Design review: an antibody Fv against a Bacteroidales single-stranded DNA-binding protein

The target is a single-stranded DNA-binding protein from Bacteroidales, possibly one domain of a longer chain. Such proteins coat and protect exposed single-stranded DNA.

Target sequence: MENWVNKVELRGNVGFDPKLISLEDGGSFIRFSLATNETFKNRKGELHEETVWHNIIAWNGKNIPDFSQIKKGSYLHVTGRIKSVQYQTKSGTERHTYEIIAVSIKLLDRESLE

The site combines a greasy patch with many charges. Phe16 and Trp53 offer aromatic surface, Lys19, Arg31, Lys71, Lys72 and Arg110 are positive, and Asp17, Glu49 and Glu50 are negative. The binder is an antibody Fv with a heavy chain (HC) and a light chain (LC), each numbered sequentially from its first residue.

Starting sequences: VH: EVKLLESGPGLVQPSQTLSLTCTVSGFSLSNYAMSWVRQPPGKGLEWIAAINPFEEIEYNSALKSRLSINRDTSKSQVFLKMNSLQTEDTAIYFCTRDLGPGHLAYWGPGTMVTVSS VL: DIQMTQSPPSLSASLGDKVTITCQASQDVDRLLAWYQQKPGKAPRQLIRYATLRALGTPSRFSGSGSGRDFSFSISNVASEDIASYYCLQSYSGYTFGAGTKLEIK

Predicted starting complex, target first:
């Protein structure tokens, strides 16, 4: 039994063309953005839509489809974990971002969007 | 409240460089993708470029060699630069919030750019 | 590049008619096809996305169908507020709008 939980569940569409990265040791991973949408009413009762963009990293694995199946606009169900990433800008400023390391990715039928 | 406002030079001469600014409020550019779309007078819509929260960029392939898109999230601004202007670049230029492939929601009112000698 | 062939370029209808606009893609774009309405002097408004899904606030008399290369958009019970230009948009590879269809009421 684990004392900690780091789990994310997302369902959304691939926003931009994925990047396939091959490593020297023969490993490869795919990186893509996933957009998730919510509808809500504001204080005036007006309907609004909010989108959140997620940076997804997926390695080859049992529950990860062939990378060629993941395309711009693909409708995906993703489970994974949050990873904090730190990098420096060209000016030397440290910045923080988050990646989602996928544990499973499932291609969904577009009819399920309805 | 989400607001987008384009600003630009209005009138420019052929061969010059177009510089457009989209100023946004009501949301953070660090969290949203943005697109530029243009429309020549009396004609249809043409998508130009997009930039997402991760600084990934897509350009209209026919225009790509003349385009540059970037942003300054601290100023809530998105920029479009187009080199080597021609008269057929005359159009209303819109910025729009891009909510995913094919979902261009929240548009600015557009800014007219006329390319004429 | 993906080309979108939209027809007809213009269309005249009576109130209450059903009208249909088509778009054909130069290659398979899956279901990544949207329909936009633009009234004169206004920014476009999305009506349909993913070929068949009505966007937020789109009346049910607007519908879309198709996949792959051939797509249709229909307005049932045409009303005076439907006077506008209509555009398809593919988003499979870059974004390409169709040339547009101007709807008028006779």
């Amino acid at each position: 039994m684990e004392n900690w939980v780091n789990k994310v569940e997302l369902r959304g569409n691939v926003g931009f063309d994925p990047k396939l990265i091959s490593l020297e040791d023969g490993g490869s991973f795919i990186r893509f953005s996933l957009a998730t949408n919510e509808t809500f009413k504001n204080r005036k009762g007006e309907l609004h839509e909010e989108t959140v963009w997620h940076n997804i990293i997926a390695w080859n694995g049992k529950n990860i489809p062939d990378f060629s199946q993941i395309k711009k606009g693909s409708y995906l169900h993703v489970t994974g974990r949050i990873k904090s990433v730190q990098y420096q800008t060209k000016s030397g400023t440290e910045r923080h971002t988050y990646e989602i390391i996928a544990v499973s990715i499932k291609l969904l039928d577009r009819e399920s969007l309805e | 409240e989400v607001k987008l406002l384009e600003s630009g030079p209005g009138l420019v001469q052929p061969s010059q460089t177009l510089s457009l600014t989209c100023t946004v409020s009501g949301f953070s550019l660090s969290n949203y993708a943005m697109s530029w779309v243009r429309q020549p007078p009396g004609k249809g819509l043409e998508w130009i470029a997009a930039i997402n929260p991760f600084e990934e960029i897509e350009y209209n392939s026919a225009l790509k060699s003349r385009l540059s898109i970037n942003r300054d999230t601290s100023k809530s601004q998105v920029f479009l630069k187009m080199n080597s202007l021609q008269t057929e670049d005359t159009a209303i230029y819109f910025c729009t919030r891009d909510l995913g492939p094919g979902h261009l929601a929240y548009w600015g009112p557009g800014t007219m750019v006329t390319v004429s000698s | 590049d993906i080309q979108m062939t939209q027809s007809p370029p213009s269309l005249s209808a009576s109130l209450g008619d059903k009208v249909t606009i088509t778009c054909q893609a130069s290659q398979d774009v899956d279901r990544l096809l949207a329909w936009y309405q633009q009234k004169p002097g206004k920014a476009p408004r999305q009506l349909i996305r993913y070929a068949t899904l009505r966007a937020l606030g789109t009346p049910s008399r607007f519908s879309g169908s198709g996949s792959g290369r051939d797509f249709s958009f229909s307005i049932s019970n045409v009303a005076s507020e439907d006077i506008a230009s209509y555009y398809c948009l593919q988003s499979y590879s870059g974004y390409t709008f169709g040339a547009g269809t101007k709807l008028e009421i006779k």

No laboratory measurements informed this review; every structure and every binding outcome was computed. In the starting model, HC Phe54 lay against target Trp53, HC Glu58 paired with target Lys72, and LC Tyr50 met target Asn13 and Leu113. Each trial was compared with the parent sequence, meaning the best design so far.

Trial 1 was the replacement of HC alanine 50 to serine. Ala50, in CDR-H2, rested against target Phe16. Predicted binding held steady versus the parent sequence, which was kept. Ser50 still touched Phe16, probably because serine is only slightly larger than alanine.

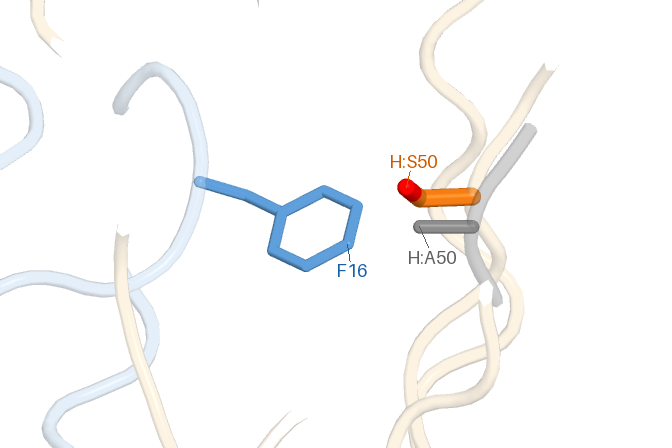
HC alanine 50 to serine beside target Phe16, with the old side chain in gray, the new one in orange and the target in blue. Only one of the repeated predictions is pictured each time, with dashes for its possible hydrogen bonds; a bond that most other predictions lack is treated as absent in the text.

Trial 2 took HC aspartate 98 to leucine. Asp98, in CDR-H3, only grazed target Trp53. The result was predicted to be a far better binder, and it became the parent sequence. Leu98 settled against target Phe16, and neighboring HC Pro101 gained contact with target Asn13. A greasy side chain likely suits this aromatic surface better than a charged one.

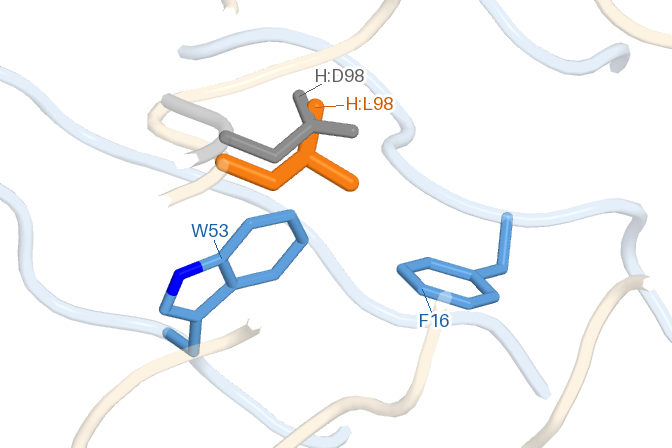
HC aspartate 98 to leucine, with target Phe16 and Trp53.

Trial 3 combined HC phenylalanine 54 to tryptophan, HC glutamate 55 to arginine and LC tyrosine 92 to phenylalanine. Phe54 lay across target Ser33, Trp53, His54 and Asn55; Glu55 had no lasting contact, and Tyr92 grazed target Lys71 and Lys72. After these replacements, the predicted affinity for the target was lower, and the parent sequence was retained. Trp54 kept all of Phe54's neighbors, while Phe92 grazed only Lys72. The contacts do not show which replacement did the harm.

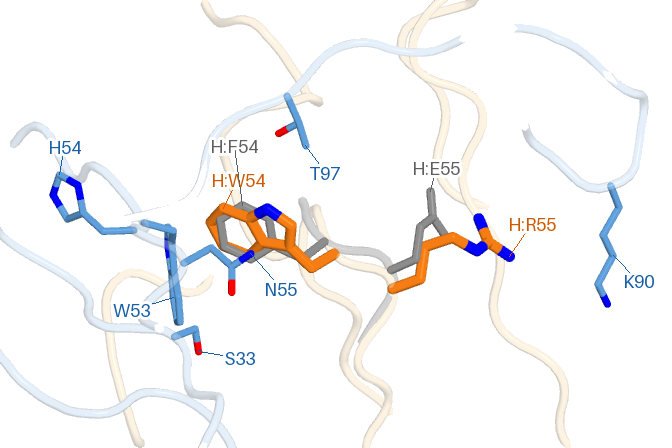
HC phenylalanine 54 to tryptophan and HC glutamate 55 to arginine, near target Ser33, Trp53, His54 and Asn55.

Trial 4 paired LC arginine 31 to leucine with LC threonine 52 to valine. Arg31, in CDR-L1, lay against target Arg110; Thr52 made no lasting contact. The replacements left the binder's predicted hold on the target as it was, and the parent sequence did not change. Leu31 still covered Arg110, so a positive charge there seemed unnecessary, as might be expected opposite another arginine.

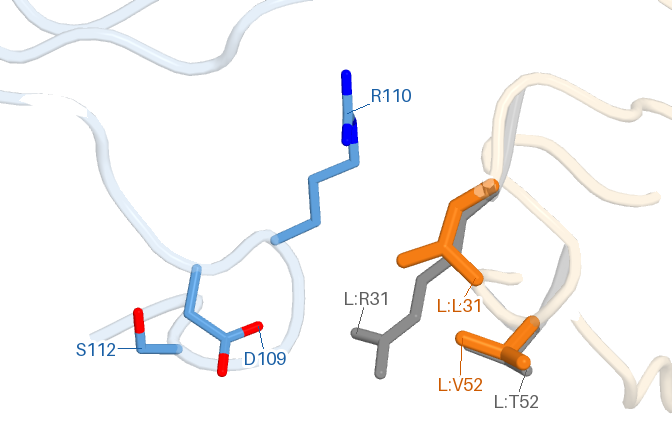
LC arginine 31 to leucine and LC threonine 52 to valine, near target Asp109, Arg110 and Ser112.

Trial 5 joined HC leucine 99 to phenylalanine with LC arginine 49 to glutamate. Leu99 touched target Glu49 and Thr51, while Arg49 formed a salt bridge with Glu49. Predicted binding again held steady, so neither replacement was carried forward. Phe99 kept those neighbors and added target Glu50, and LC Glu49 paired with target Arg110 instead. The new charge pair may have made up for the old one.

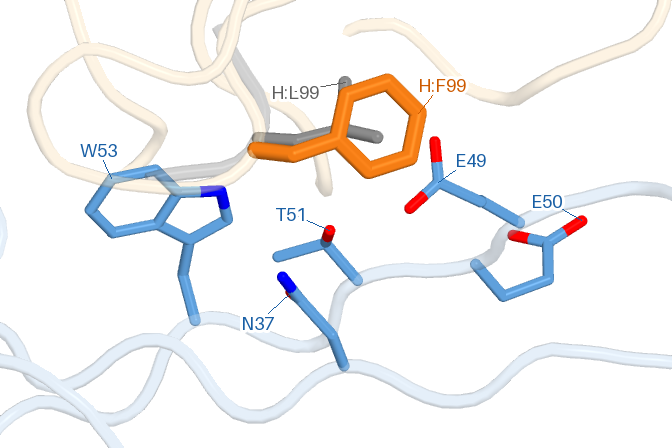
HC leucine 99 to phenylalanine, with target Asn37, Glu49, Glu50, Thr51 and Trp53.

Trial 6 brought together HC alanine 33 to glutamate, HC glutamate 58 to lysine and LC arginine 31 to tyrosine. Ala33 touched target Trp53. Glu58 lay against Phe16, bonded to the backbone of Asp17 and paired with Lys72, despite sitting close to Asp17's like charge. Arg31 lay against Arg110. The combination was predicted to be a far worse binder and was dropped. Lys58 paired with Asp17 but lost Lys72, and HC Phe54 came away from Trp53 and His54. Reversing the charge at 58 may have contributed, though the three changes cannot be separated.

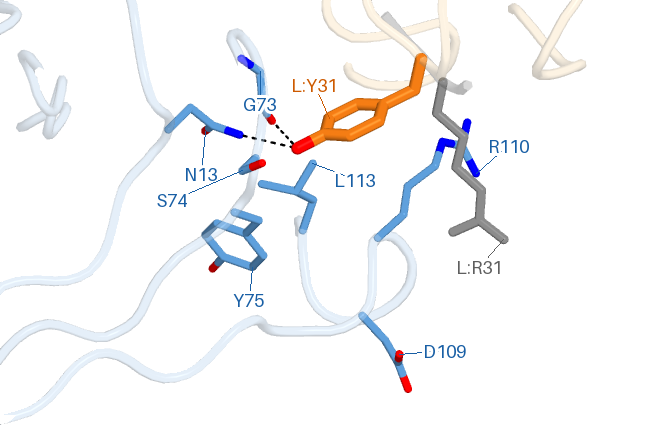
LC arginine 31 to tyrosine, with target Asn13, Gly73, Arg110 and Leu113.

Trial 7 changed LC serine 91 to alanine. Ser91, in CDR-L3, grazed target Lys72. After the replacement, the predicted affinity was the same, and the parent sequence stood. The backbone of Ala91 gained a hydrogen bond to Lys72, while HC Tyr32 lost one to Glu50. The serine hydroxyl was apparently dispensable.

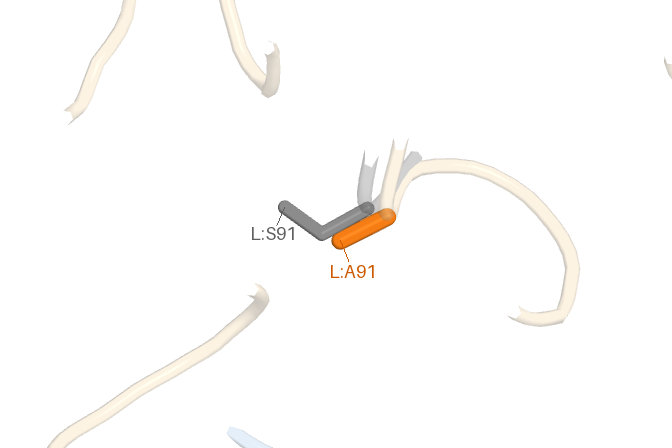
LC serine 91 to alanine, with no target residue close enough to be drawn.

Trial 8 changed the same LC serine 91, still grazing target Lys72, to aspartate. This replacement left the binder's predicted hold on the target looser, and it was not kept. Asp91 also merely grazed Lys72, without forming a salt bridge. The contacts do not explain the loss.

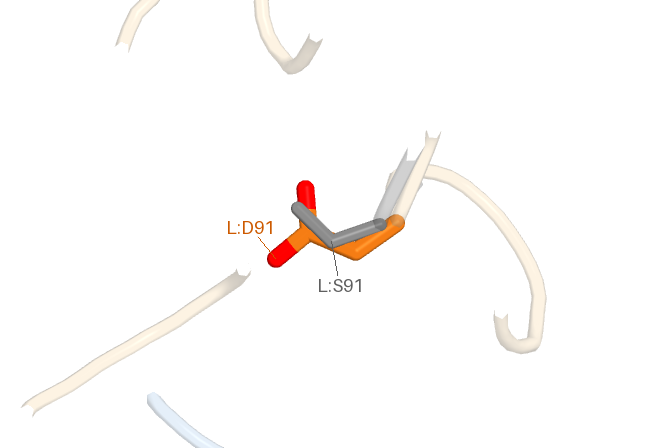
LC serine 91 to aspartate, with no target residue close enough to be drawn.

Trial 9 combined HC asparagine 52 to aspartate, HC glycine 100 to isoleucine and LC tyrosine 92 to valine. Asn52 lay against target Phe16, Gly100 skimmed Ala35 and Trp53, and Tyr92 skimmed Lys71 and Lys72. Predicted binding deteriorated versus the parent sequence, which remained in place. Asp52 held Phe16 and added Trp53, but HC Pro101 lost Val14. The bulk of isoleucine in place of glycine may have disturbed the CDR-H3 loop, although the trial could not isolate it.

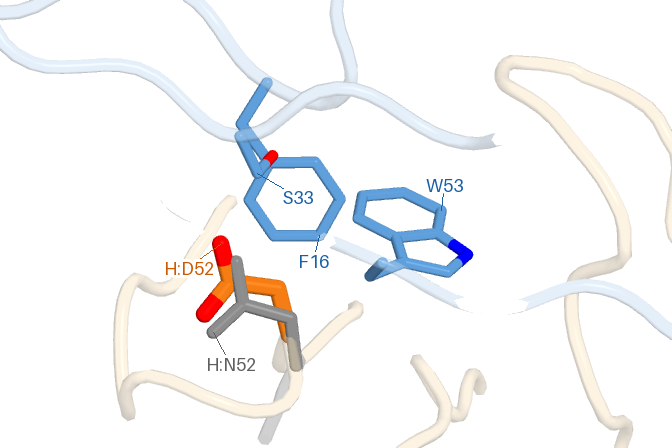
HC asparagine 52 to aspartate, with target Phe16, Ser33 and Trp53.

Trial 10 took LC tyrosine 50 to histidine. Tyr50, in CDR-L2, was hydrogen-bonded to target Asn13 and also lay against Arg110. The prediction was no change in binding, and the parent sequence was left alone. His50 only skimmed both residues, and the salt bridge from LC Arg49 to target Glu49 disappeared. Why these losses cost nothing is not clear from the contacts.

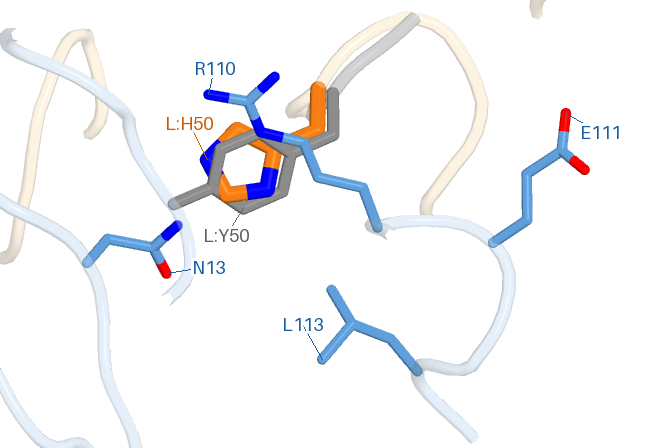
LC tyrosine 50 to histidine, with target Asn13, Arg110, Glu111 and Leu113.

Trial 11 paired HC asparagine 31 to aspartate with HC glutamate 56 to aspartate. Asn31 skimmed target Trp53; Glu56 skimmed Phe16, Lys19, Arg31 and Ser33. After both replacements, the predicted affinity for the target was higher, and the pair was carried into the parent sequence. Asp56 lay against Phe16 and formed salt bridges with Lys19 and Arg31, while Asp31 still only skimmed Trp53. The shorter acid at 56 may fit better between these partners, but the two changes were not tested apart.

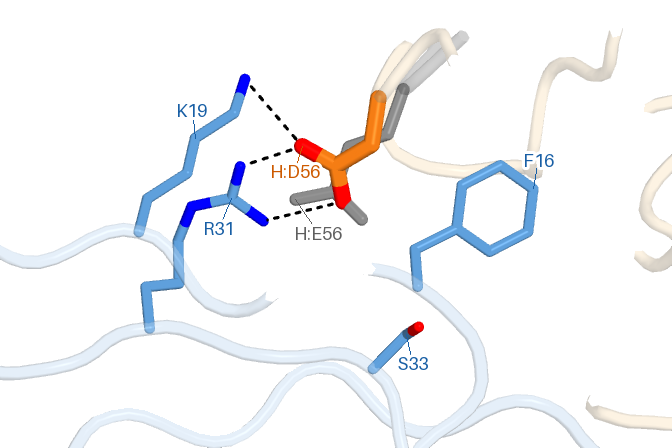
HC glutamate 56 to aspartate, with target Phe16, Lys19, Arg31 and Ser33.

Trial 12 joined LC arginine 31 to phenylalanine with LC leucine 56 to tryptophan. Arg31 lay against target Arg110 and Glu111, and Leu56 against Leu47 and His48. The pair left the predicted hold as it was and was set aside. Phe31 kept Arg110; Trp56 kept Leu47 and exchanged His48 for Thr39. Both positions seemed to accept large aromatic side chains.

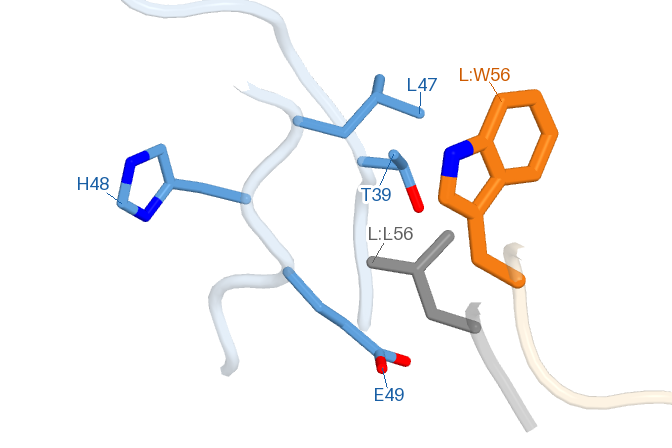
LC leucine 56 to tryptophan, with target Thr39, Leu47, His48 and Glu49.

Trial 13 changed HC leucine 98 to tyrosine and HC leucine 99 to proline. Leu98 lay against target Phe16, with a backbone hydrogen bond to Trp53; Leu99 touched Thr51. Predicted binding deteriorated sharply, and the parent sequence was kept. Tyr98 reached Phe16, Trp53 and the backbone of Gly15, but the backbone bond to Trp53 was gone. Proline's rigidity may have upset the loop, though tyrosine could share the blame.

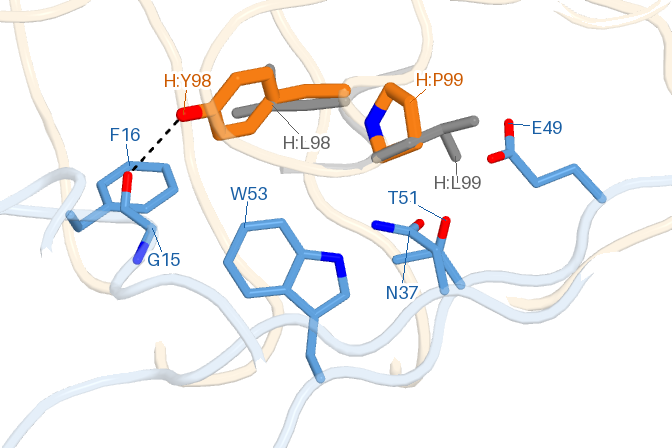
HC leucine 98 to tyrosine and HC leucine 99 to proline, with target Gly15, Phe16, Thr51 and Trp53.

Trial 14 put isoleucine at both HC asparagine 52 and HC glutamate 58. Asn52 lay against target Phe16; Glu58 touched Phe16, bonded to the backbone of Asp17 and paired with Lys72. The product was predicted to be a far worse binder and was rejected. Neither isoleucine could be placed reliably against the target. Isoleucine cannot replace the salt bridge to Lys72, a likely part of the loss.

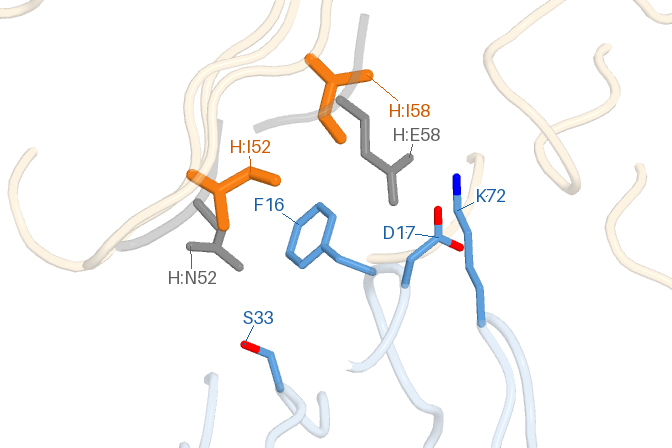
HC asparagine 52 and HC glutamate 58, both to isoleucine, with target Phe16, Asp17, Ser33 and Lys72.

Trial 15 combined HC histidine 103 to valine, HC alanine 105 to aspartate and LC arginine 31 to lysine. His103 and Ala105 had no lasting target contact; Arg31 lay against Arg110 and Glu111. After these replacements, the predicted affinity was higher, and all three entered the parent sequence. Val103 and Asp105 still stood clear of the target, and Lys31 merely skimmed its neighbors, while LC Tyr50 gained contact with Arg110. These contacts do not account for the gain.

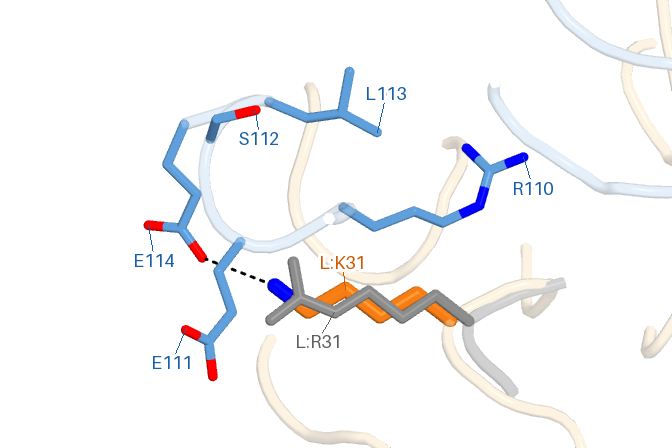
LC arginine 31 to lysine, with target Arg110, Glu111, Leu113 and Glu114.

Trial 16 brought together HC isoleucine 51 to glycine, HC aspartate 56 to tyrosine and HC proline 101 to phenylalanine. Ile51 grazed target Phe16, Asp56 paired with Lys19 and Arg31, and Pro101 lay against Asn13, Val14 and Gly73. The trio left the predicted hold far looser, and the parent sequence was retained. Tyr56 gained contacts around Phe32 and Asn55 but gave up both salt bridges, while Phe101 lost Val14 and Gly73. Losing the acid at 56 may have hurt, but the trial does not isolate it.

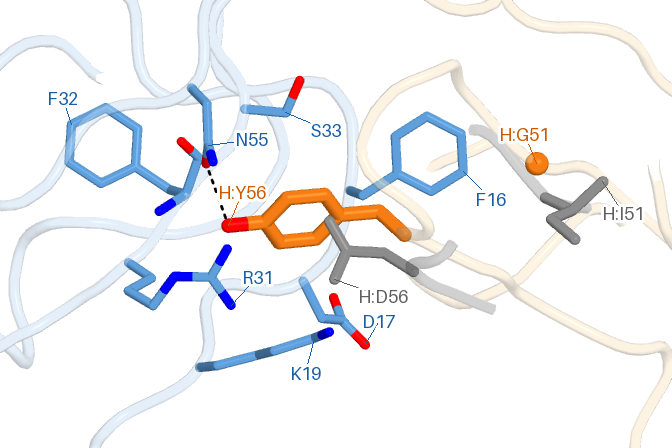
HC isoleucine 51 to glycine and HC aspartate 56 to tyrosine, with target Phe16, Lys19, Arg31, Phe32 and Asn55.

The overall best was therefore the parent sequence set in trial 15, predicted to bind far better than the start. It carried HC Asp31, Leu98, Asp56, Val103 and Asp105, plus LC Lys31.

Final sequences: VH: EVKLLESGPGLVQPSQTLSLTCTVSGFSLSDYAMSWVRQPPGKGLEWIAAINPFEDIEYNSALKSRLSINRDTSKSQVFLKMNSLQTEDTAIYFCTRLLGPGVLDYWGPGTMVTVSS VL: DIQMTQSPPSLSASLGDKVTITCQASQDVDKLLAWYQQKPGKAPRQLIRYATLRALGTPSRFSGSGSGRDFSFSISNVASEDIASYYCLQSYSGYTFGAGTKLEIK

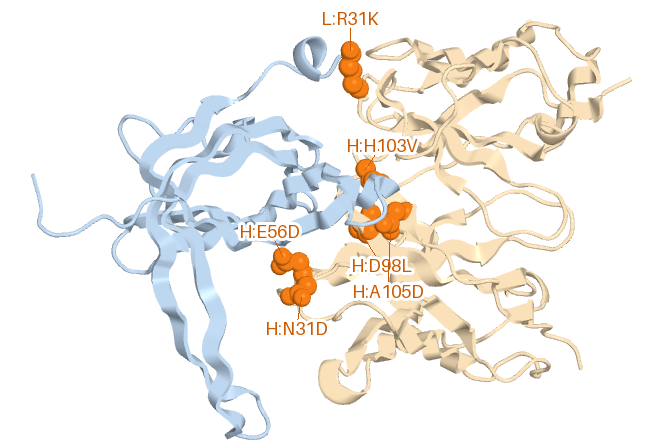
The whole final complex, with the target in pale blue, the binder in pale orange and the side chains that differ from the start as orange spheres.

The predictions favor a binder that covers target Phe16 and Trp53 with greasy side chains and answers the nearby positive charges with acids. The clearest lesson is HC 98, where leucine alone brought a large predicted gain over aspartate. HC Phe54 covers Trp53 and is best kept, since tryptophan there appeared only in a weaker combination. Small residues suit HC 50, where alanine and serine performed alike.

For charge, the predictions favor aspartate at HC 56, facing Lys19 and Arg31, and glutamate at HC 58, facing Lys72. Both lessons come from combined replacements, so they remain provisional. Lysine or isoleucine at 58 and tyrosine at 56 are best avoided, as each appeared in a trial with a large predicted loss. HC Asn52 and Pro101 also deserve caution, because every replacement tried there belonged to a losing combination. At HC 99, leucine is a sound choice; phenylalanine was tolerated alongside another change, whereas proline accompanied a large loss.

The light chain looks more forgiving. LC 50 accepted histidine, and LC 56 accepted tryptophan within a neutral pair. LC 31 took leucine or phenylalanine in neutral pairs and lysine in a favorable trio, though tyrosine there accompanied a large loss. LC 91 should stay small and uncharged: alanine was neutral, but aspartate alone weakened predicted binding. LC Tyr92 is best left in place, since phenylalanine and valine both appeared only in losing combinations.